Target, a DUF1289 domain-containing protein from Shewanella: MRSLLNEIRRCIPLNLPEASLCGGKCLGCSKKMLEMLDTEVCFWESRLDDEVPGLADLKSLQRLAERTHKILKRNQLV

Starting antibody Fv, numbered sequentially along each chain: VH: QVQLVQSGAEVKKPGASVKVSCRASGYTFTDHGISWVRQAPGQGLEWMGWIGTDTGFTDYSQKLQGRVTMTTDTSTNTVYMELRTLQSDDTAVYYCARETDLEPTPDGYEEDMVWGQGTTVTVSS VL: DVVMTQSPLSLPVTLGQPASISCRSSQSLVNRDGDTYLNWFQQGPGQSPRRLIYKVSNRASGVPDRFSGSGSGTDFTLKISRVEAEDVGVYYCMQESRLPPTFGGGTKVEIK

Co-folded model of the target and the binder:
């Protein structure tokens, strides 16, 4: 889980300025996906010392990261 | 038809490395992660690690951390598992398995887990 | 790591008779999402494992209805209502609620 979280932060721009997201069609989908992914990333980063995640939690987070990356790529933000 | 086809049997000496391939077909490769599981002769199953096939992100069993590397090639729909510094107790059948989607999508149901045919790796001097 | 303990280790059965396999975990398998990620696998002689049951009680696609799973928390059971010749092999429980996923030691089902 920790290595997955680090790779997400390295590969996906969770901190994109809102101005970059407001410039056209369907950029709202990118904002929503980045917010959802950031929420899950922050949740696990705060809890890994006290909770052992399951494989389902890995798969869920990776799937969310994958969907986010696909939408950002479509919108030319990555 | 979903299939996972693995590379052939290997005989290795202690200290060598082995790289087993697992070629997927019959589905969208990047939609499912791949786990690797091994089985020593006459023994049970041991999970080795998992790789997300879209991102290439991995999670390895702590027992094998530092000795195992899993990679993907999306152009050939293939996952590789490399195990380094082989010892005799690494003798096993190595399986790749397509993981099920455990979280529903808007249109998804949980799909079947699919296993490769297994790859026998023998480590002997 | 979560330890999965199966019993019995060997289960000789007569064709057409019921079979029951127990699996216990060293920790609760209830995940933070409320689901319990306990699977059952069958491995026939010389074959790859096949998943029979996922999330305690759900049969995988193509699995006959003579297979059923039950249990909760740390105590789980696989039942075969009438054993057929094709049911021989080793049965494993496996948890994926706590990384790393871990398997039970297996139960060998054989026809006596």
């Amino acid at each position: 889980m920790r290595s997955l979280l680090n790779e997400i932060r390295r590969c996906i721009p969770l901190n994109l300025p809102e101005a970059s997201l407001c410039g056209g069609k369907c950029l709202g989908c990118s904002k929503k996906m980045l917010e959802m992914l950031d929420t899950e990333v922050c949740f696990w980063e705060s809890r890994l010392d006290d909770e052992v995640p399951g494989l389902a939690d890995l798969k869920s987070l990776q799937r969310l990261a994958e969907r986010t990356h696909k939408i950002l790529k479509r919108n030319q933000l990555v | 038809q979903v299939q996972l086809v693995q590379s052939g049997a290997e005989v290795k000496k202690p200290g060598a490395s082995v790289k087993v391939s697992c070629r997927a077909s019959g589905y969208t490769f990047t939609d499912h992660g791949i786990s690797w599981v091994r089985q020593a002769p006459g023994q049970g199953l041991e999970w080795m690690g998992w790789i997300g096939t879209d991102t290439g992100f991995t999670d390895y069993s702590q027992k094998l951390q530092g000795r195992v590397t899993m990679t993907t090639d999306t152009s050939t729909n293939t996952v590789y598992m490399e195990l380094r510094t082989l010892q005799s107790d690494d003798t096993a059948v190595y399986y790749c398995a397509r993981e099920t989607d455990l979280e529903p999508t808007p249109d998804g149901y949980e799909e079947d887990m699919v296993w490769g045919q297994g790859t026998t790796v023998t480590v002997s001097s | 790591d979560v330890v999965m303990t199966q019993s019995p280790l060997s289960l000789p059965v007569t064709l057409g008779q019921p079979a029951s396999i127990s699996c216990r975990s060293s920790q609760s398998l209830v995940n933070r999402d409320g689901d319990t990620y306990l699977n059952w696998f069958q491995q026939g002689p010389g074959q790859s494992p096949r998943r029979l049951i996922y999330k305690v009680s759900n049969r995988a696609s193509g699995v006959p209805d003579r297979f059923s799973g039950s249990g909760s928390g740390t105590d789980f059971t696989l039942k075969i209502s009438r054993v057929e010749a094709e049911d021989v092999g080793v049965y494993y429980c496996m948890q994926e609620s706590r990384l790393p996923p871990t398997f039970g030691g297996g139960t060998k089902v054989e026809i006596k």

All structures and effects on binding here come from prediction, so they are plausible estimates rather than measurements.

## Round 1: VH E103A

VH E103A leaves predicted binding about the same. In CDR-H3, Glu103 has no steady contact, and alanine only grazes target Arg63. That arginine gains packing from VH Pro104 but loses its salt bridge to VH Asp101. The parent stays.

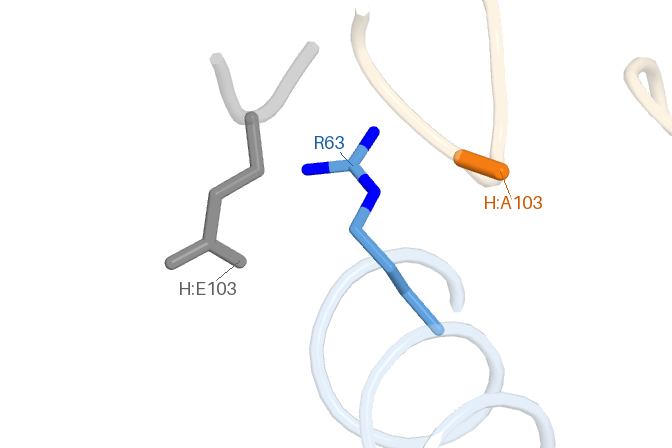
VH E103A by target Arg63, with the old binder overlaid on the new pose (old side chain gray, new orange, target blue). Here and below, any dashes link polar atoms that lie close in one sampled model; some don't hold up in repeat predictions, and the text doesn't count them.

## Round 2: VL R98S

VL R98S makes no real difference in silico and is not kept. Arg98 in CDR-L3 packs against Val52 in a target loop, whereas serine just brushes Val52, Pro53 and Gly54. The long, charged side chain appears dispensable.

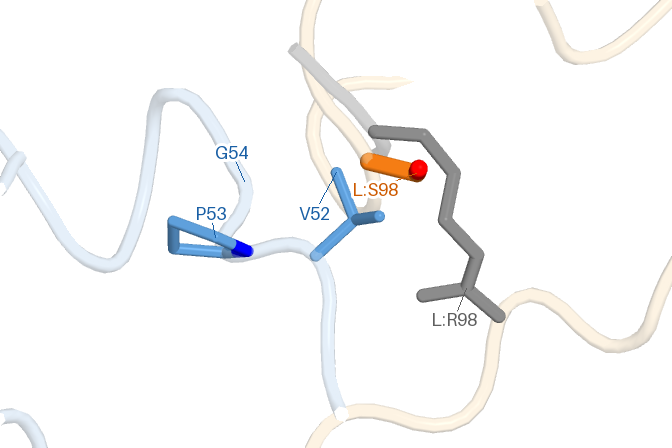
VL R98S beside target Val52, Pro53 and Gly54.

## Round 3: VH G52S+T55K

VH G52S+T55K is a better predicted binder and becomes the parent. Both original CDR-H2 residues only skim target Gln62. Ser52 now packs against it, while Lys55 lightly touches target His69. The VH Asp31 backbone also gains a hydrogen bond to target Arg63. Closer packing against this helix may help, though the substitutions are not tested separately.

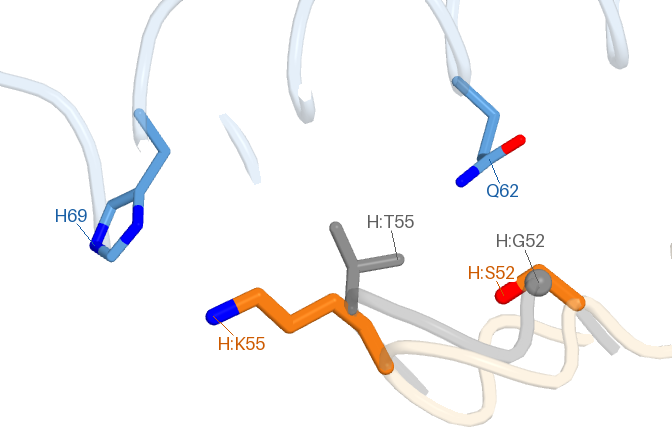
VH G52S+T55K with target Gln62 and His69.

## Round 4: VH D31I

With VH D31I, predicted binding is essentially unchanged, so the parent stands. This CDR-H1 position hydrogen-bonds to target Arg63 through its backbone, which isoleucine does as well as aspartate. That probably explains why a hydrophobic side chain can replace an acidic one.

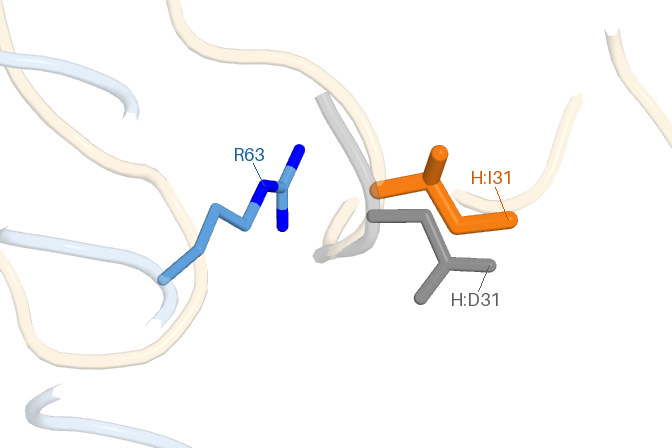
VH D31I next to target Arg63.

## Round 5: VL S97T

VL S97T outperforms the parent in silico and is carried forward. Either residue makes a backbone-to-backbone hydrogen bond from CDR-L3 to target Gly54. Elsewhere, VL Arg32 switches its salt bridge from target Glu40 to Glu51, and VH Asp101 packs on target Arg63. Threonine's branched side chain may steady the loop, but its own contacts do not explain the gain.

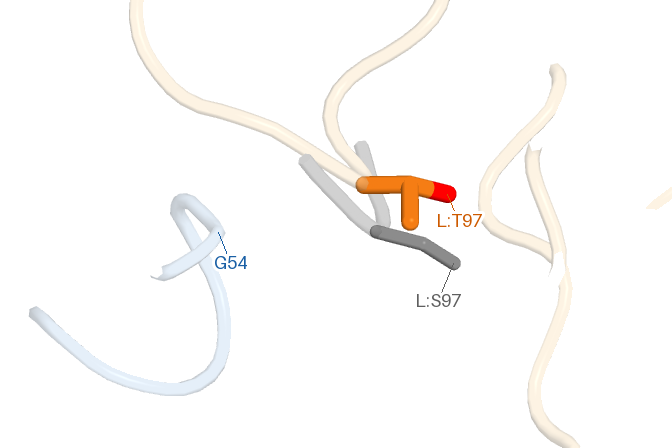
VL S97T at target Gly54.

## Round 6: VL L99F+P101L

Predicted binding is weaker with VL L99F+P101L, and the pair is dropped. In CDR-L3, Leu99 packs against target Pro53, Gly54, Leu55 and Leu58. Phenylalanine keeps the backbone hydrogen bond to Pro53 but stops packing on it, while Leu101 presses closer to Leu55 than proline does. VH Trp50 and Ser52 lose their packing on target Gln62, so the combined bulk may disturb the fit.

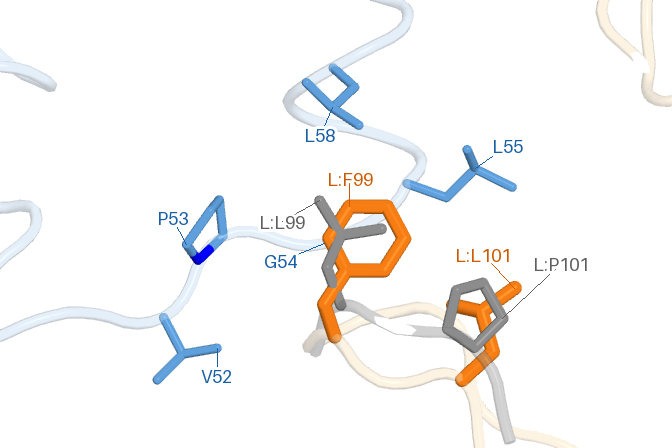
VL L99F+P101L with target Val52, Pro53, Gly54, Leu55 and Leu58.

## Round 7: VH D54F + VL L99F

VH D54F + VL L99F is a much poorer predicted binder and is discarded. In CDR-H2, Phe54 removes a like-charge pairing with target Glu66 and packs on Leu4, Glu7, Ile8, Gln62 and Glu66. However, the pose shifts, and VL Phe99 loses the backbone bond to target Pro53, keeping only faint contact with that loop. The new packing may not make up for the loosened CDR-L3, though neither substitution can be blamed alone.

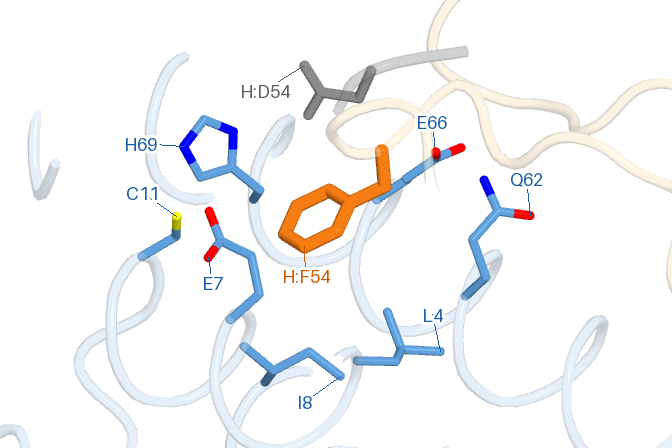
VH D54F with target Leu4, Glu7, Ile8, Gln62 and Glu66, with the old binder overlaid on the new pose.

## Round 8: VH D59Y

VH D59Y underperforms in silico, leaving the parent in place. Asp59 in CDR-H2 hydrogen-bonds to the backbone of target Met1 and packs on Leu58. Tyrosine retains only the packing. In this parent, a short carboxylate seems better suited to the target's N-terminus.

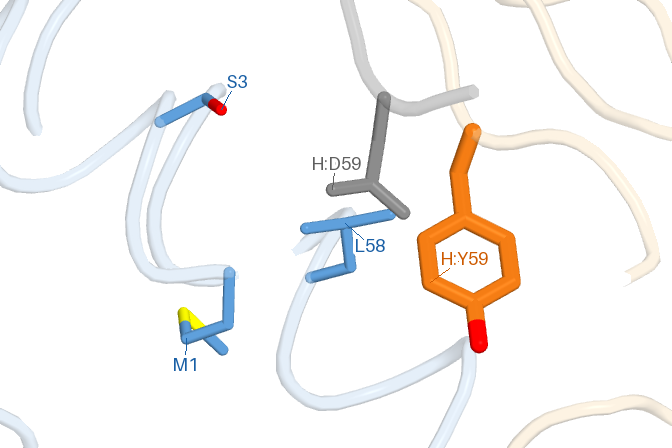
VH D59Y near target Met1, Ser3 and Leu58.

## Round 9: VH E99D + VL R98D

Predicted binding is far weaker for VH E99D + VL R98D, which has no reliable pose and is set aside. In the parent, Glu99 of CDR-H3 forms a salt bridge with target Lys59, and VL Arg98 rests on target Val52. The shorter Asp99 may not reach the lysine, or Asp98 may be repelled near target Glu51. The pair cannot distinguish these possibilities.

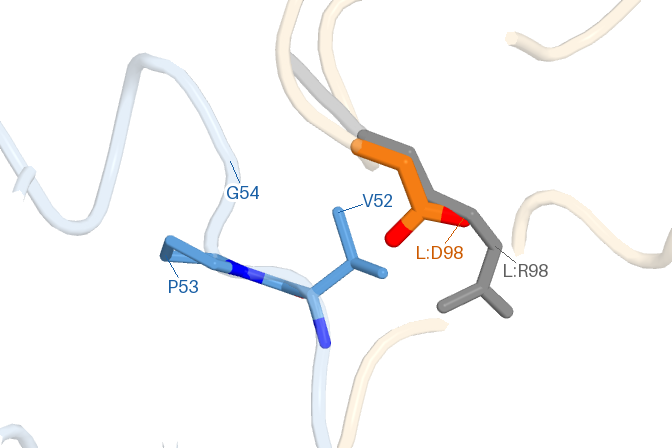
VL R98D by target Val52, Pro53 and Gly54.

## Round 10: VL L99E

VL L99E is a far poorer predicted binder and is not kept. The complex cannot be modelled with confidence. Glutamate would put a charge where leucine nestles against target Pro53, Leu55 and Leu58, and burying it on this nonpolar patch is likely costly.

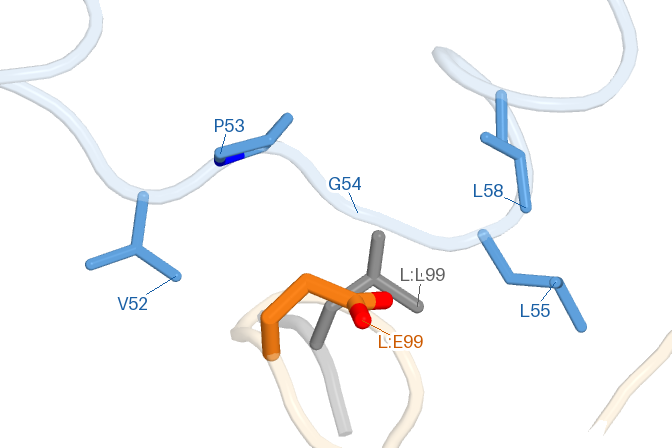
VL L99E overlaid on the parent's pose, with target Val52, Pro53, Gly54, Leu55 and Leu58.

## Round 11: VL T97M

VL T97M underperforms by a wide margin in silico, so threonine stays. The backbone bond to target Gly54 survives, but VH Asp31, Lys55 and Asp59 lose contacts with target Arg63, His69 and Met1, respectively. Given the results with serine and threonine, a long side chain here may unsettle the wider interface.

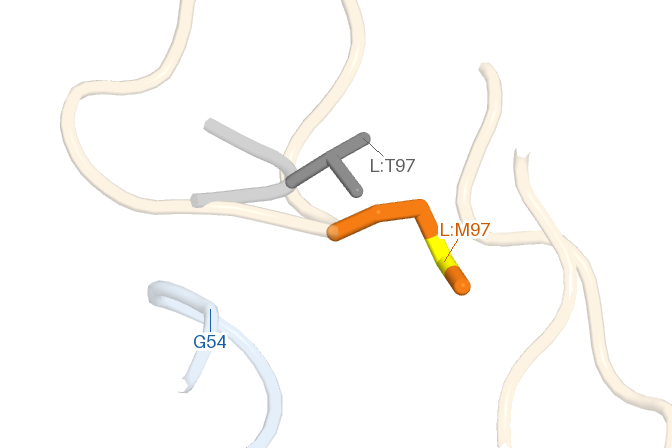
VL T97M at target Gly54.

## Round 12: VL Y37N

Predicted binding holds level with VL Y37N, and the parent is retained. Tyr37 in CDR-L1 packs on target Ala56, which the smaller asparagine hardly reaches. This aromatic contact apparently contributes little.

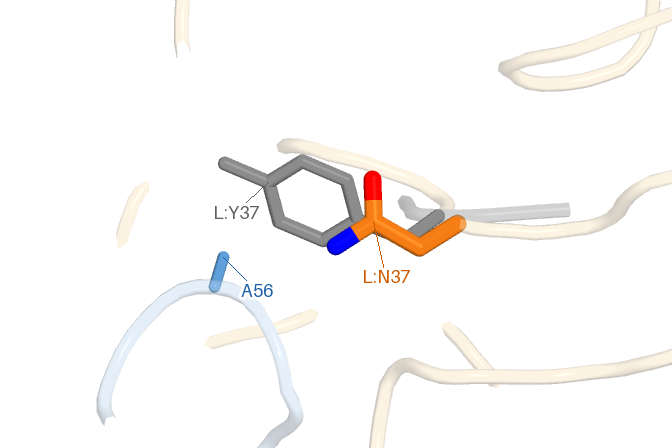
VL Y37N beside target Ala56.

## Round 13: VH L102I

VH L102I matches the parent in silico and is not adopted. Leu102 in CDR-H3 packs on target Ser60. Isoleucine adds Lys59, while VH Asp101 loses its packing on target Arg63. Either aliphatic shape seems to fit.

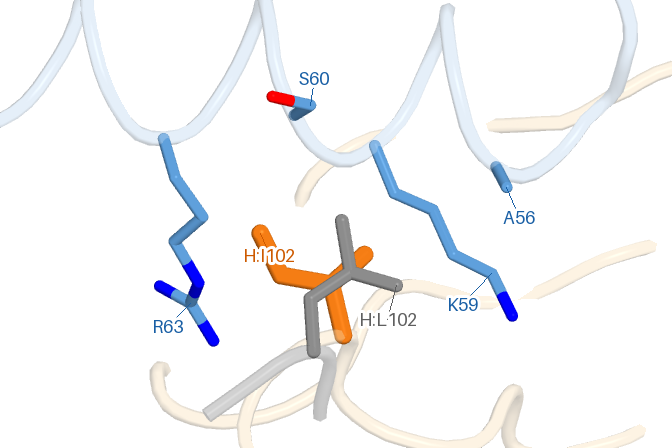
VH L102I with target Ala56, Lys59, Ser60 and Arg63.

## Round 14: VL R32V+E96I

VL R32V+E96I gives much weaker predicted binding, with no dependable pose, and is dropped. In the parent, Arg32 of CDR-L1 packs on target Phe43 and forms a salt bridge with Glu51. Glu96 of CDR-L3 packs on target Leu55 and shares a backbone hydrogen bond with it. Valine cannot form the salt bridge, and isoleucine might distort CDR-L3, but their separate effects are unknown.

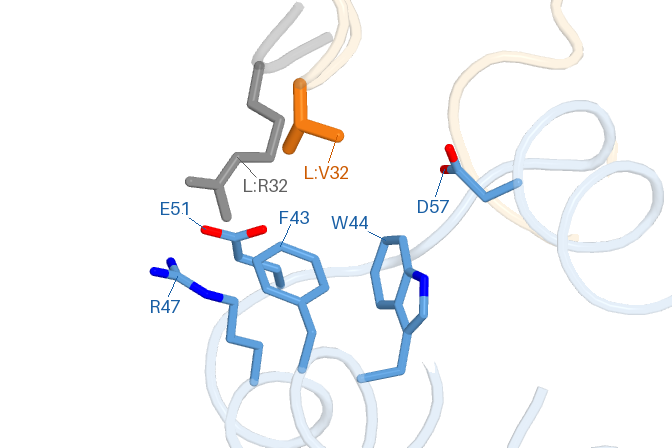
VL R32V with target Phe43, Trp44, Arg47, Glu51 and Asp57.

## Round 15: VH K55G

VH K55G is about as good a predicted binder as the parent, which keeps its lysine. Lys55 packs on and hydrogen-bonds to target Glu66 and His69, whereas glycine only grazes Glu66. New hydrogen bonds from VH Ser52 and Asp54 to target Gln62 may compensate. This hints that Ser52 matters more in round 3, without proving it.

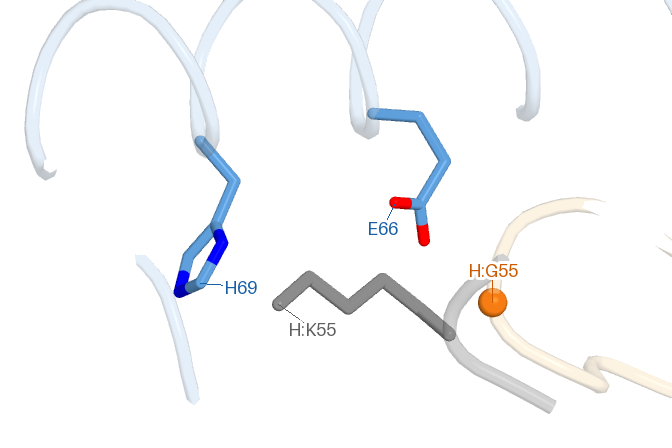
VH K55G near target Glu66 and His69.

## Round 16: VH W50L

VH W50L is a far better predicted binder and becomes the parent. Trp50 in CDR-H2 packs on target Gln62. Leucine keeps that contact, adds a backbone hydrogen bond to it and reaches target Leu58. Framework residue VH Trp47 also packs on Leu58, while VH Ser52 and Asp54 make new contacts with target Glu66. Removing the bulky indole plausibly lets the target helix settle closer against VH.

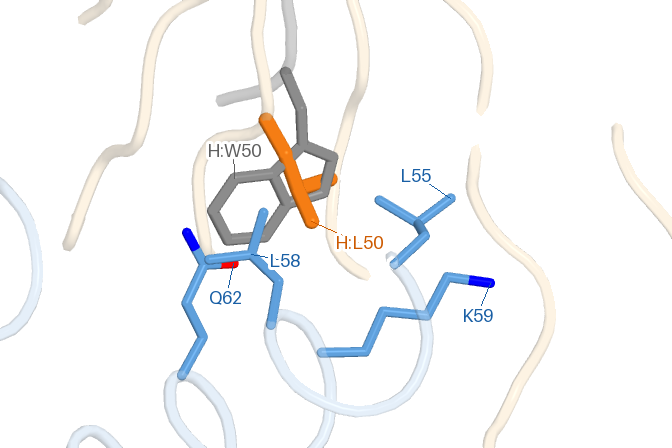
VH W50L with target Leu55, Leu58, Lys59 and Gln62.

## Round 17: VH D59Y+D101E

VH D59Y+D101E leaves predicted binding roughly where it is and is not carried forward. Tyr59 gives up aspartate's hydrogen bonds to target Met1, Ser3 and Leu4, and packs on Met1 and Leu58. In CDR-H3, Asp101 has no steady contact, but the longer glutamate forms a salt bridge with target Arg63. That may offset the cost of tyrosine seen in round 8, although the parent also differs.

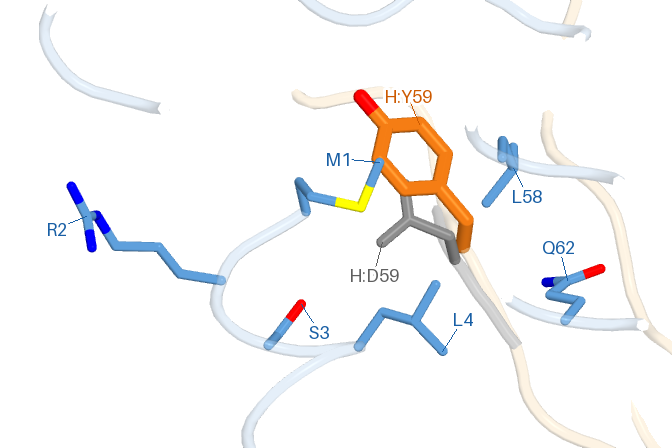
VH D59Y with target Met1, Arg2, Ser3, Leu4, Leu58 and Gln62.

## What the predictions favor

The best design carries VH W50L+G52S+T55K and VL S97T. It has a confidently modelled interface and is a far better predicted binder than the start.

Final sequence: VH: QVQLVQSGAEVKKPGASVKVSCRASGYTFTDHGISWVRQAPGQGLEWMGLISTDKGFTDYSQKLQGRVTMTTDTSTNTVYMELRTLQSDDTAVYYCARETDLEPTPDGYEEDMVWGQGTTVTVSS VL: DVVMTQSPLSLPVTLGQPASISCRSSQSLVNRDGDTYLNWFQQGPGQSPRRLIYKVSNRASGVPDRFSGSGSGTDFTLKISRVEAEDVGVYYCMQETRLPPTFGGGTKVEIK

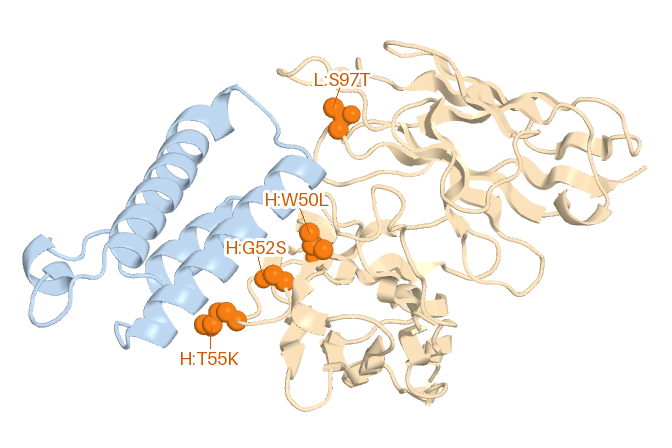
The final complex, with the target pale blue, the binder pale orange and the substituted side chains as orange spheres.

The predictions favor a CDR-L3 that pairs its backbone with target Pro53, Gly54 and Leu55, with a compact threonine at VL 97 and leucine at VL 99 covering the nonpolar patch. CDR-H2 does best with leucine rather than tryptophan at VH 50, against target Leu58 and Gln62, and with Ser52 alongside. VH Phe57, never varied, packs broadly on the target helices around Ile8 and Ala65. VH Asp59 hydrogen-bonds to the target's N-terminus.

Complementary charges look worth keeping, although they are altered only in paired substitutions: VH Glu99 meets target Lys59, and VL Arg32 meets target Glu51 and Asp57. VH 31, 55, 102 and 103 and VL 37 and 98 tolerate the single substitutions tried.

The models argue against a negative charge at VL 99, a long side chain at VL 97 and, less conclusively, an aromatic ring at VL 99.